# Fitting an antibody to a bacterial DUF2945 domain

An arginine in a loop between two strands is the landmark of this site on a bacterial DUF2945 domain-containing protein. In the starting antibody Fv, acidic side chains from both VH and VL surround it.

Target: MPQEFRRGDRVEWNFRGRRVVGKVRKRLTARTEVAGQVVAASKDDPRYLVRSEKTGKETVRRPSGLTKLS

Starting Fv: VH: QVQLQQPGAELVQPGTSVRLSCKASGYTFTDYYMHWVKQRPGQGLEWIGEIDPVDGDTNYNEKFKTKATLTVDKSSSTAYMQLSSLTSEDSAVYYCTRDDYFKEFPDYWGQGTLVTVSA VL: DIQMTQSPASLSASVGETVTITCRASGNVYSYLAWYQQKQGKSPQLLVYNADVLEDGVPSRFSGSESGTQYSLKINSLQPEDFGSYYCQHDHKIPLTFGSGTKLELK

The structures and binding outcomes are all predictions, with no affinity measurements behind them. Numbering is sequential along each chain. Antibody residues carry VH or VL, and unprefixed ones, such as that arginine, R16, are the target's. Each mutant is compared with the parent, the best design so far.

## VH D31G and VL I94L

Under VH D31G/VL I94L, the interface is predicted to weaken. In the parent, VH D31 grazes K57 and VL I94 rests against R16. The mutant cannot be placed reliably, so neither change can be singled out.

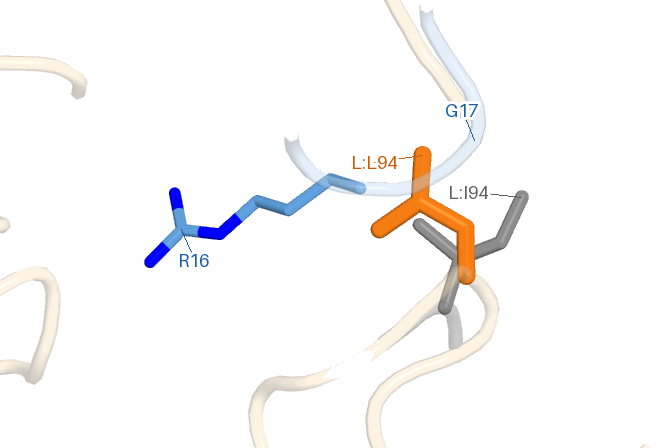
VL I94L beside R16 and G17, with the old side chain gray, the new one orange and target residues blue. These views use one predicted model apiece and draw its polar contacts as dashes; the discussion ignores those that don't recur across predictions.

## VH Y33W and VL Y30N

Predicted affinity for VH Y33W/VL Y30N seems about the same as the parent's. Tryptophan lies against F15 as tyrosine does, and VL 30 still only brushes R62. VH N59 gains a hydrogen bond to R18 without evident benefit, and the parent stays.

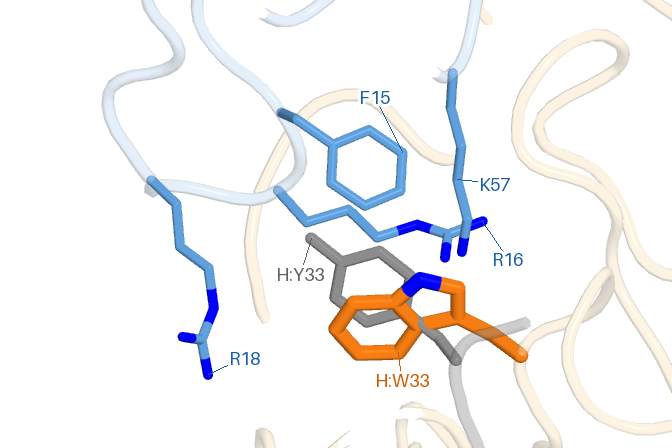
VH Y33W with F15, R16, R18 and K57.

## VH D31N and VL Y30R

The VH D31N/VL Y30R mutant shows poorer predicted binding. It has no dependable pose, but both changes add positive charge near basic residues, K57 and R62 respectively, which may be unfavorable.

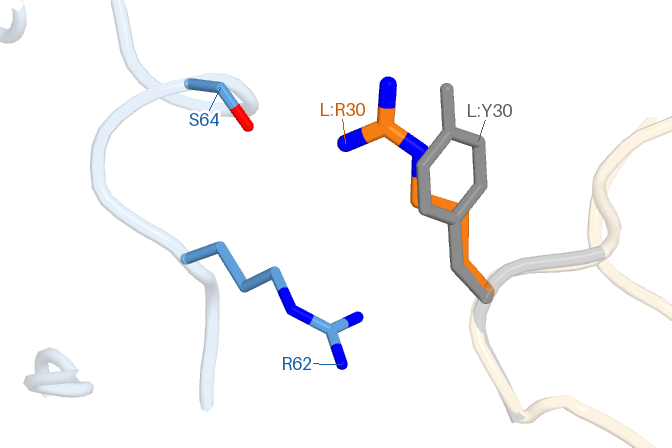
VL Y30R, laid onto the parent's pose, near R62 and S64.

## VH N59H and VL I94Y

According to the model, VH N59H/VL I94Y increases binding. VH 59 trades a hydrogen bond to the R16 backbone for contact with R18. VL Y94 still leans on R16 and adds a main-chain hydrogen bond to it, while VL H92 makes another to G17. This closer pairing with the loop may outweigh the lost salt bridge between VH E50 and R18. The mutant becomes the parent.

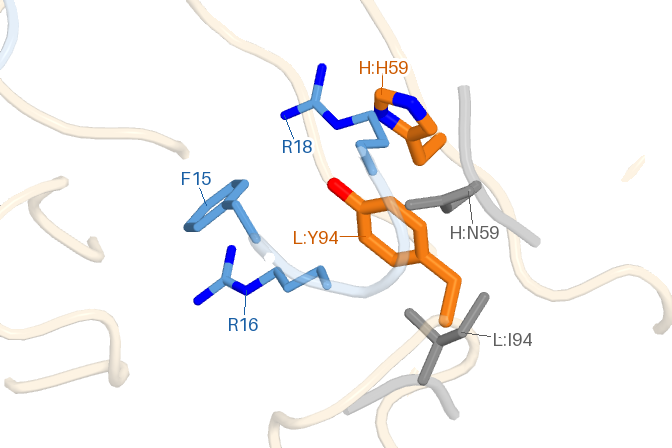
VL I94Y and VH N59H with F15, R16 and R18.

## VH D99Q/E104Y

If tested, VH D99Q/E104Y is expected to fall far behind the parent. VH D99 forms a salt bridge with R16, while VH E104 bridges to R61, hydrogen-bonds to T59 and R16, and lies against F15. No reliable pose emerges, plausibly because both carboxylates are gone.

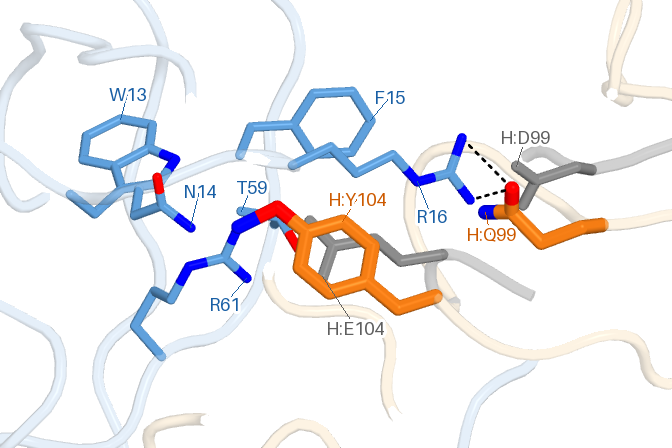
VH E104Y and VH D99Q amid W13, N14, F15, R16, T59 and R61.

## VH D52L/F105G

Under VH D52L/F105G, the modelled interface weakens and its geometry becomes uncertain. Leucine cannot replace the salt bridge from VH D52 to K57. VH F105 only skims R16, but glycine there could loosen CDR-H3.

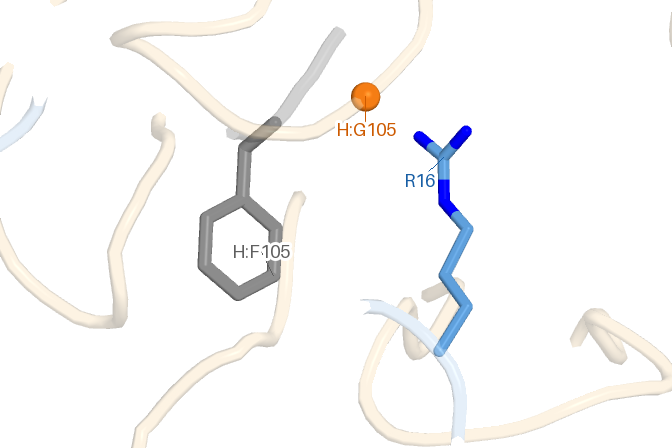
VH F105G near R16.

## VH Y33W/F105Q

Predicted affinity for VH Y33W/F105Q appears far lower, and the complex has no trustworthy pose. The tryptophan facing F15 was tolerated in the earlier parent, so suspicion falls on losing VH F105. Its ring may support the loop, though neither change is isolated.

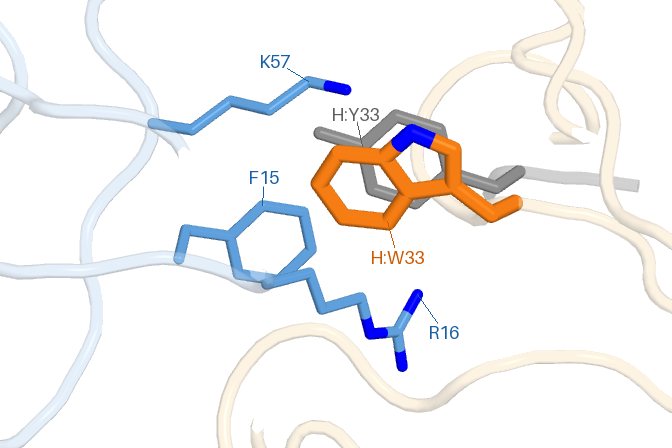
VH Y33W with F15, R16 and K57.

## VH D100G and VL Y94W

The VH D100G/VL Y94W mutant shows poorer computed binding. VH D100 hardly reaches Q37, whereas VL Y94 sits directly on R16. A bulkier ring or a more flexible CDR-H3 could be responsible, but no settled pose is available to tell.

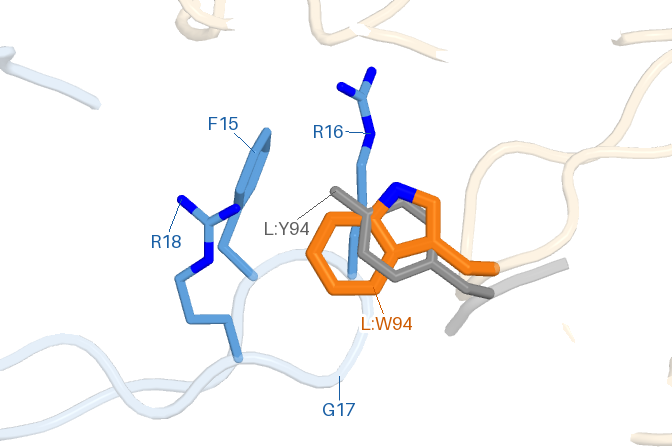
VL Y94W beside F15, R16, G17 and R18.

## VH D100N and VL V53D/D91N

In the model, VH D100N with VL V53D/D91N greatly increases binding. VL 53, previously without steady contact, now forms salt bridges with R47 and R62. VL N91 gives up the bridge to R16, and VH N100 drifts clear of Q37.

Elsewhere, VH Y101 and VL N50 gain backbone hydrogen bonds to T59 and R62, while VH D57 and VH H59 slacken on R18 and VL Y94 loses its main-chain bond. Engaging a second basic patch is the likeliest benefit, although the changes come together. All three are carried forward.

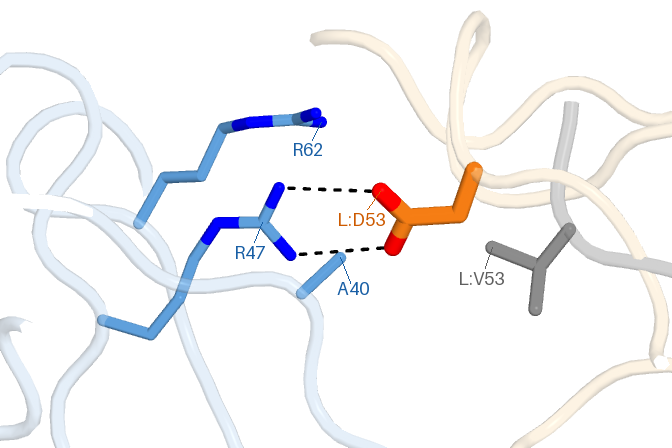
VL V53D with A40, R47 and R62.

## VH H59E/Y101T and VL N91E

In a test, VH H59E/Y101T with VL N91E is expected to trail the parent. The glutamates make salt bridges, VH E59 with R18 and VL E91 with R16. However, VH Y101 hydrogen-bonds to W13 and T59 and covers F15, K57 and E58, and threonine keeps only K57. VL D53 also loses R62. The new charge pairs apparently cannot compensate.

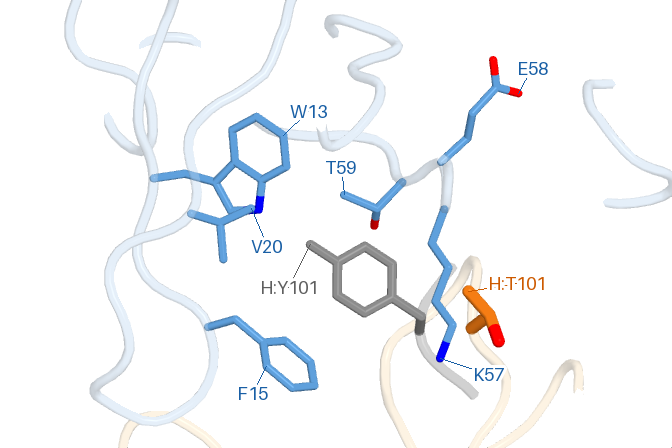
VH Y101T against W13, F15, V20, K57, E58 and T59.

## VL Y32D/Y94L

Under VL Y32D/Y94L, the predicted interface is neither stronger nor weaker. VL 32 loses its hydrogen bond and packing with R61 and merely grazes N14. VL L94 still contacts R16, though VL L96 no longer does. Both tyrosines seem replaceable here, but the parent is retained.

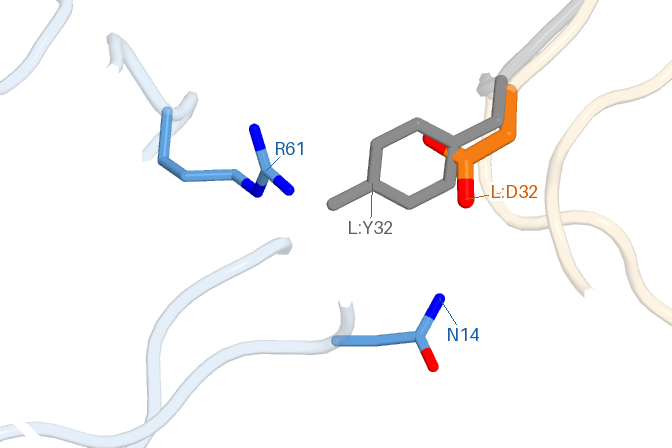
VL Y32D near N14 and R61.

## VH Y101N and VL K93H

Computed affinity for VH Y101N/VL K93H seems lower. VL 93 stays marginal to R16 and G17. VH N101 keeps K57 and the backbone bond to T59 but loses W13, F15 and E58, and neighboring VH F102 lets go of V39. Despite gains elsewhere, including a bridge from VH D52 to K57, a small polar residue again appears a poor substitute for the ring.

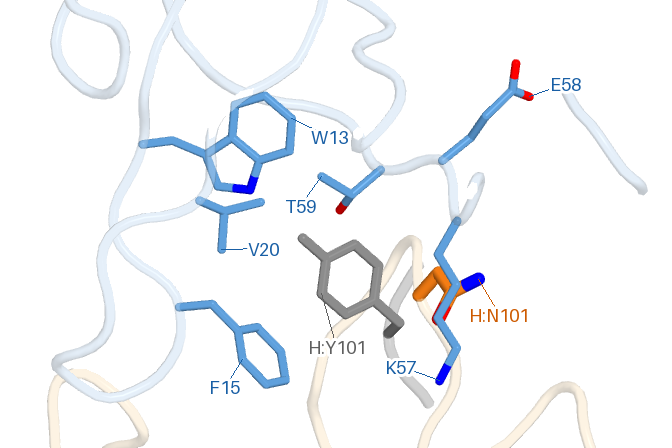
VH Y101N with W13, F15, V20, K57, E58 and T59.

## VH D57E and VL D56S

The VH D57E/VL D56S mutant shows essentially unchanged predicted binding. The longer glutamate reaches R18 for a salt bridge, while VL 56 loses a glancing contact with V38. Pairing with R18 seems to earn little, and the parent stands.

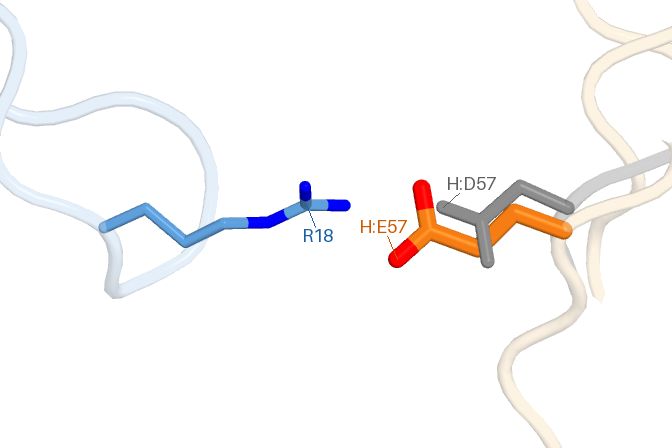
VH D57E and R18.

## VH H59F/F102E and VL H92N

According to the model, VH H59F/F102E with VL H92N sharply decreases binding. VH H59 is peripheral, but VH F102 nestles among V34, A35, Q37, V39, T59 and V60, and VL H92 hydrogen-bonds to N14 and G17. Putting a carboxylate on that largely nonpolar patch is probably costly, though the mutant's pose is too uncertain to apportion blame.

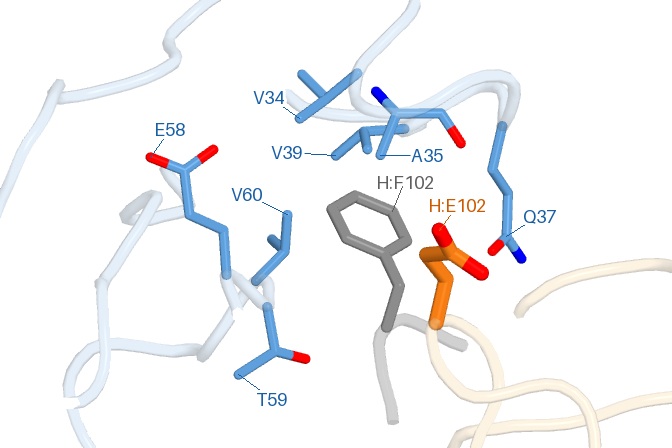
VH F102E among V34, A35, Q37, V39, E58, T59 and V60.

## VH D99Q and VL N91A

If tested, VH D99Q/VL N91A is expected to come out far behind. VL 91 remains at the fringe of R16, while VH 99 exchanges its salt bridge to that arginine for a neutral hydrogen bond. VH Y101 and VH E104 also lose hydrogen bonds to T59. Both mutants carrying VH D99Q fare very poorly, suggesting that the charge itself matters.

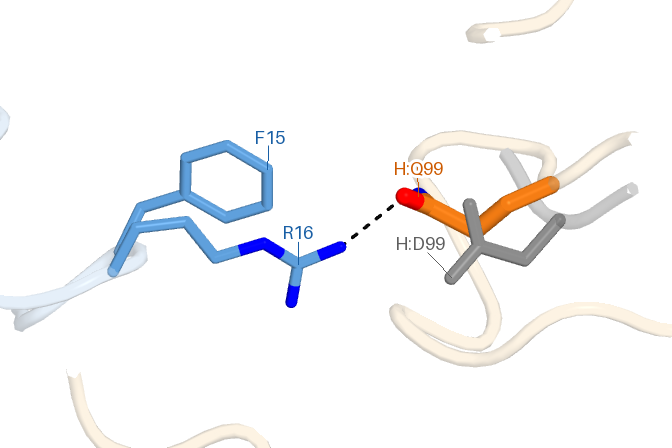
VH D99Q beside F15 and R16.

## VH D57M/Y101F and VL K93R

Under VH D57M/Y101F with VL K93R, modelled interface strength holds steady. VH M57 leaves R18, and VL R93 remains marginal. VH F101 lacks the hydrogen bond to W13 but lies against it and V20, retaining tyrosine's other contacts. Given the threonine and asparagine results, the ring seems to matter more than the hydroxyl. The parent is kept.

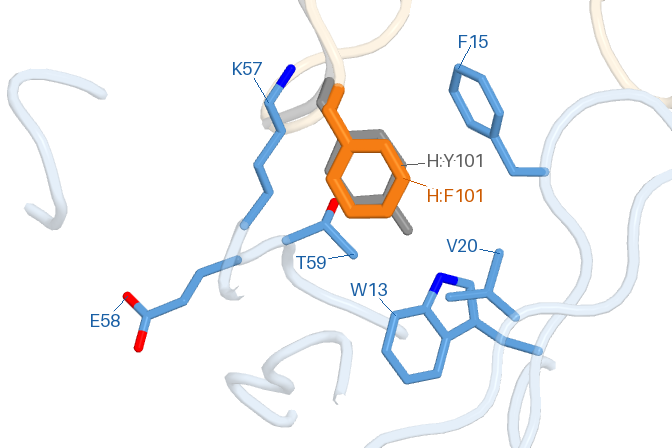
VH Y101F against W13, F15, V20, K57, E58 and T59.

## VL S31D/Y32D

Predicted affinity for VL S31D/Y32D appears higher. VL 31 goes from brushing R62 to forming a salt bridge with it, while VL D32 again abandons R61 and grazes N14. Since VL Y32D was part of a neutral mutant, the new bridge is the likelier source of the gain. This becomes the parent.

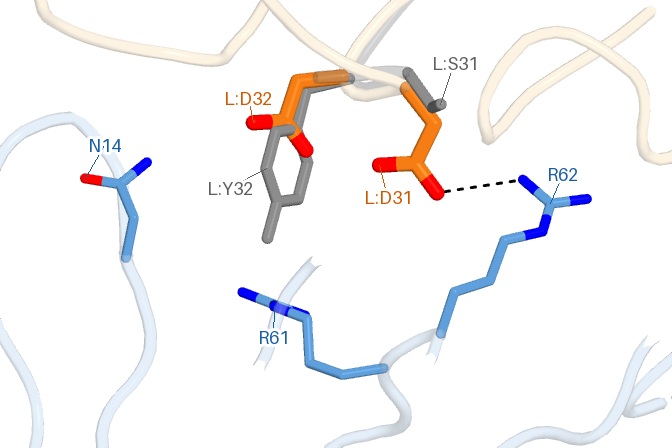
VL Y32D and VL S31D with N14, R61 and R62.

## VL D52G/L96F

The VL D52G/L96F mutant shows poorer predicted binding. Glycine removes a salt bridge to R62, though also an awkward approach to the like-charged D45. VL F96 contacts R16 as leucine does. The lost bridge may outweigh the relief, but a poorer fit of the larger ring cannot be excluded.

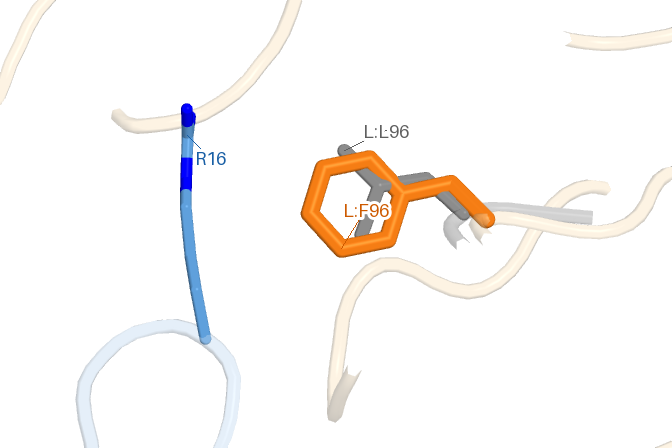
VL L96F against R16.

## What the predictions favor

The best design carries VH N59H/D100N and VL S31D/Y32D/V53D/D91N/I94Y. It has a confidently modelled interface and is predicted to bind far better than the start.

Final Fv: VH: QVQLQQPGAELVQPGTSVRLSCKASGYTFTDYYMHWVKQRPGQGLEWIGEIDPVDGDTHYNEKFKTKATLTVDKSSSTAYMQLSSLTSEDSAVYYCTRDNYFKEFPDYWGQGTLVTVSA VL: DIQMTQSPASLSASVGETVTITCRASGNVYDDLAWYQQKQGKSPQLLVYNADDLEDGVPSRFSGSESGTQYSLKINSLQPEDFGSYYCQHNHKYPLTFGSGTKLELK

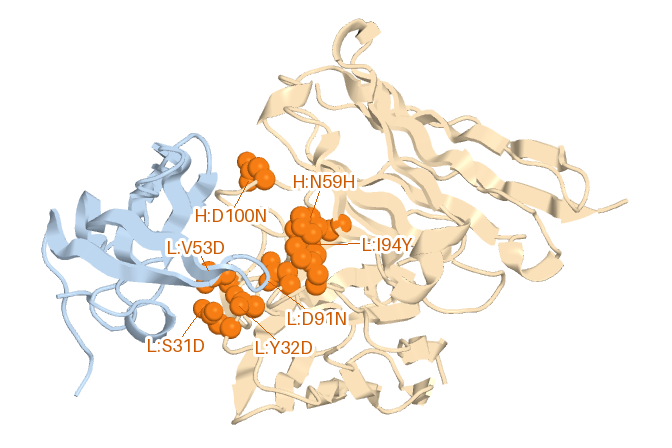
The final complex, with the target pale blue, the antibody pale orange and side chains that differ from the start as orange spheres.

The predictions favor carboxylates aimed at particular arginines: VH E50 and VH D99 at R16, VH E104 at R61, and VL D31, VL D52 and VL D53 at R62, with the last also reaching R47. Extra salt bridges to R18 bring no evident gain.

They also favor aromatic rings in CDR-H3, with tyrosine or phenylalanine at VH 101 over F15 and the K57–T59 strand, and phenylalanine at VH 102 on the valine-rich patch. VH Y33 adds cover for F15, VL H92 hydrogen-bonds to N14 and G17, and VL Y94 and VL L96 flank R16.

The changes to avoid, judging from mutants that each combine several, are neutralizing VH D99 or VH E104, shrinking VH 101, charging VH 102, removing the VH F105 ring, and stripping negative charge from around R62.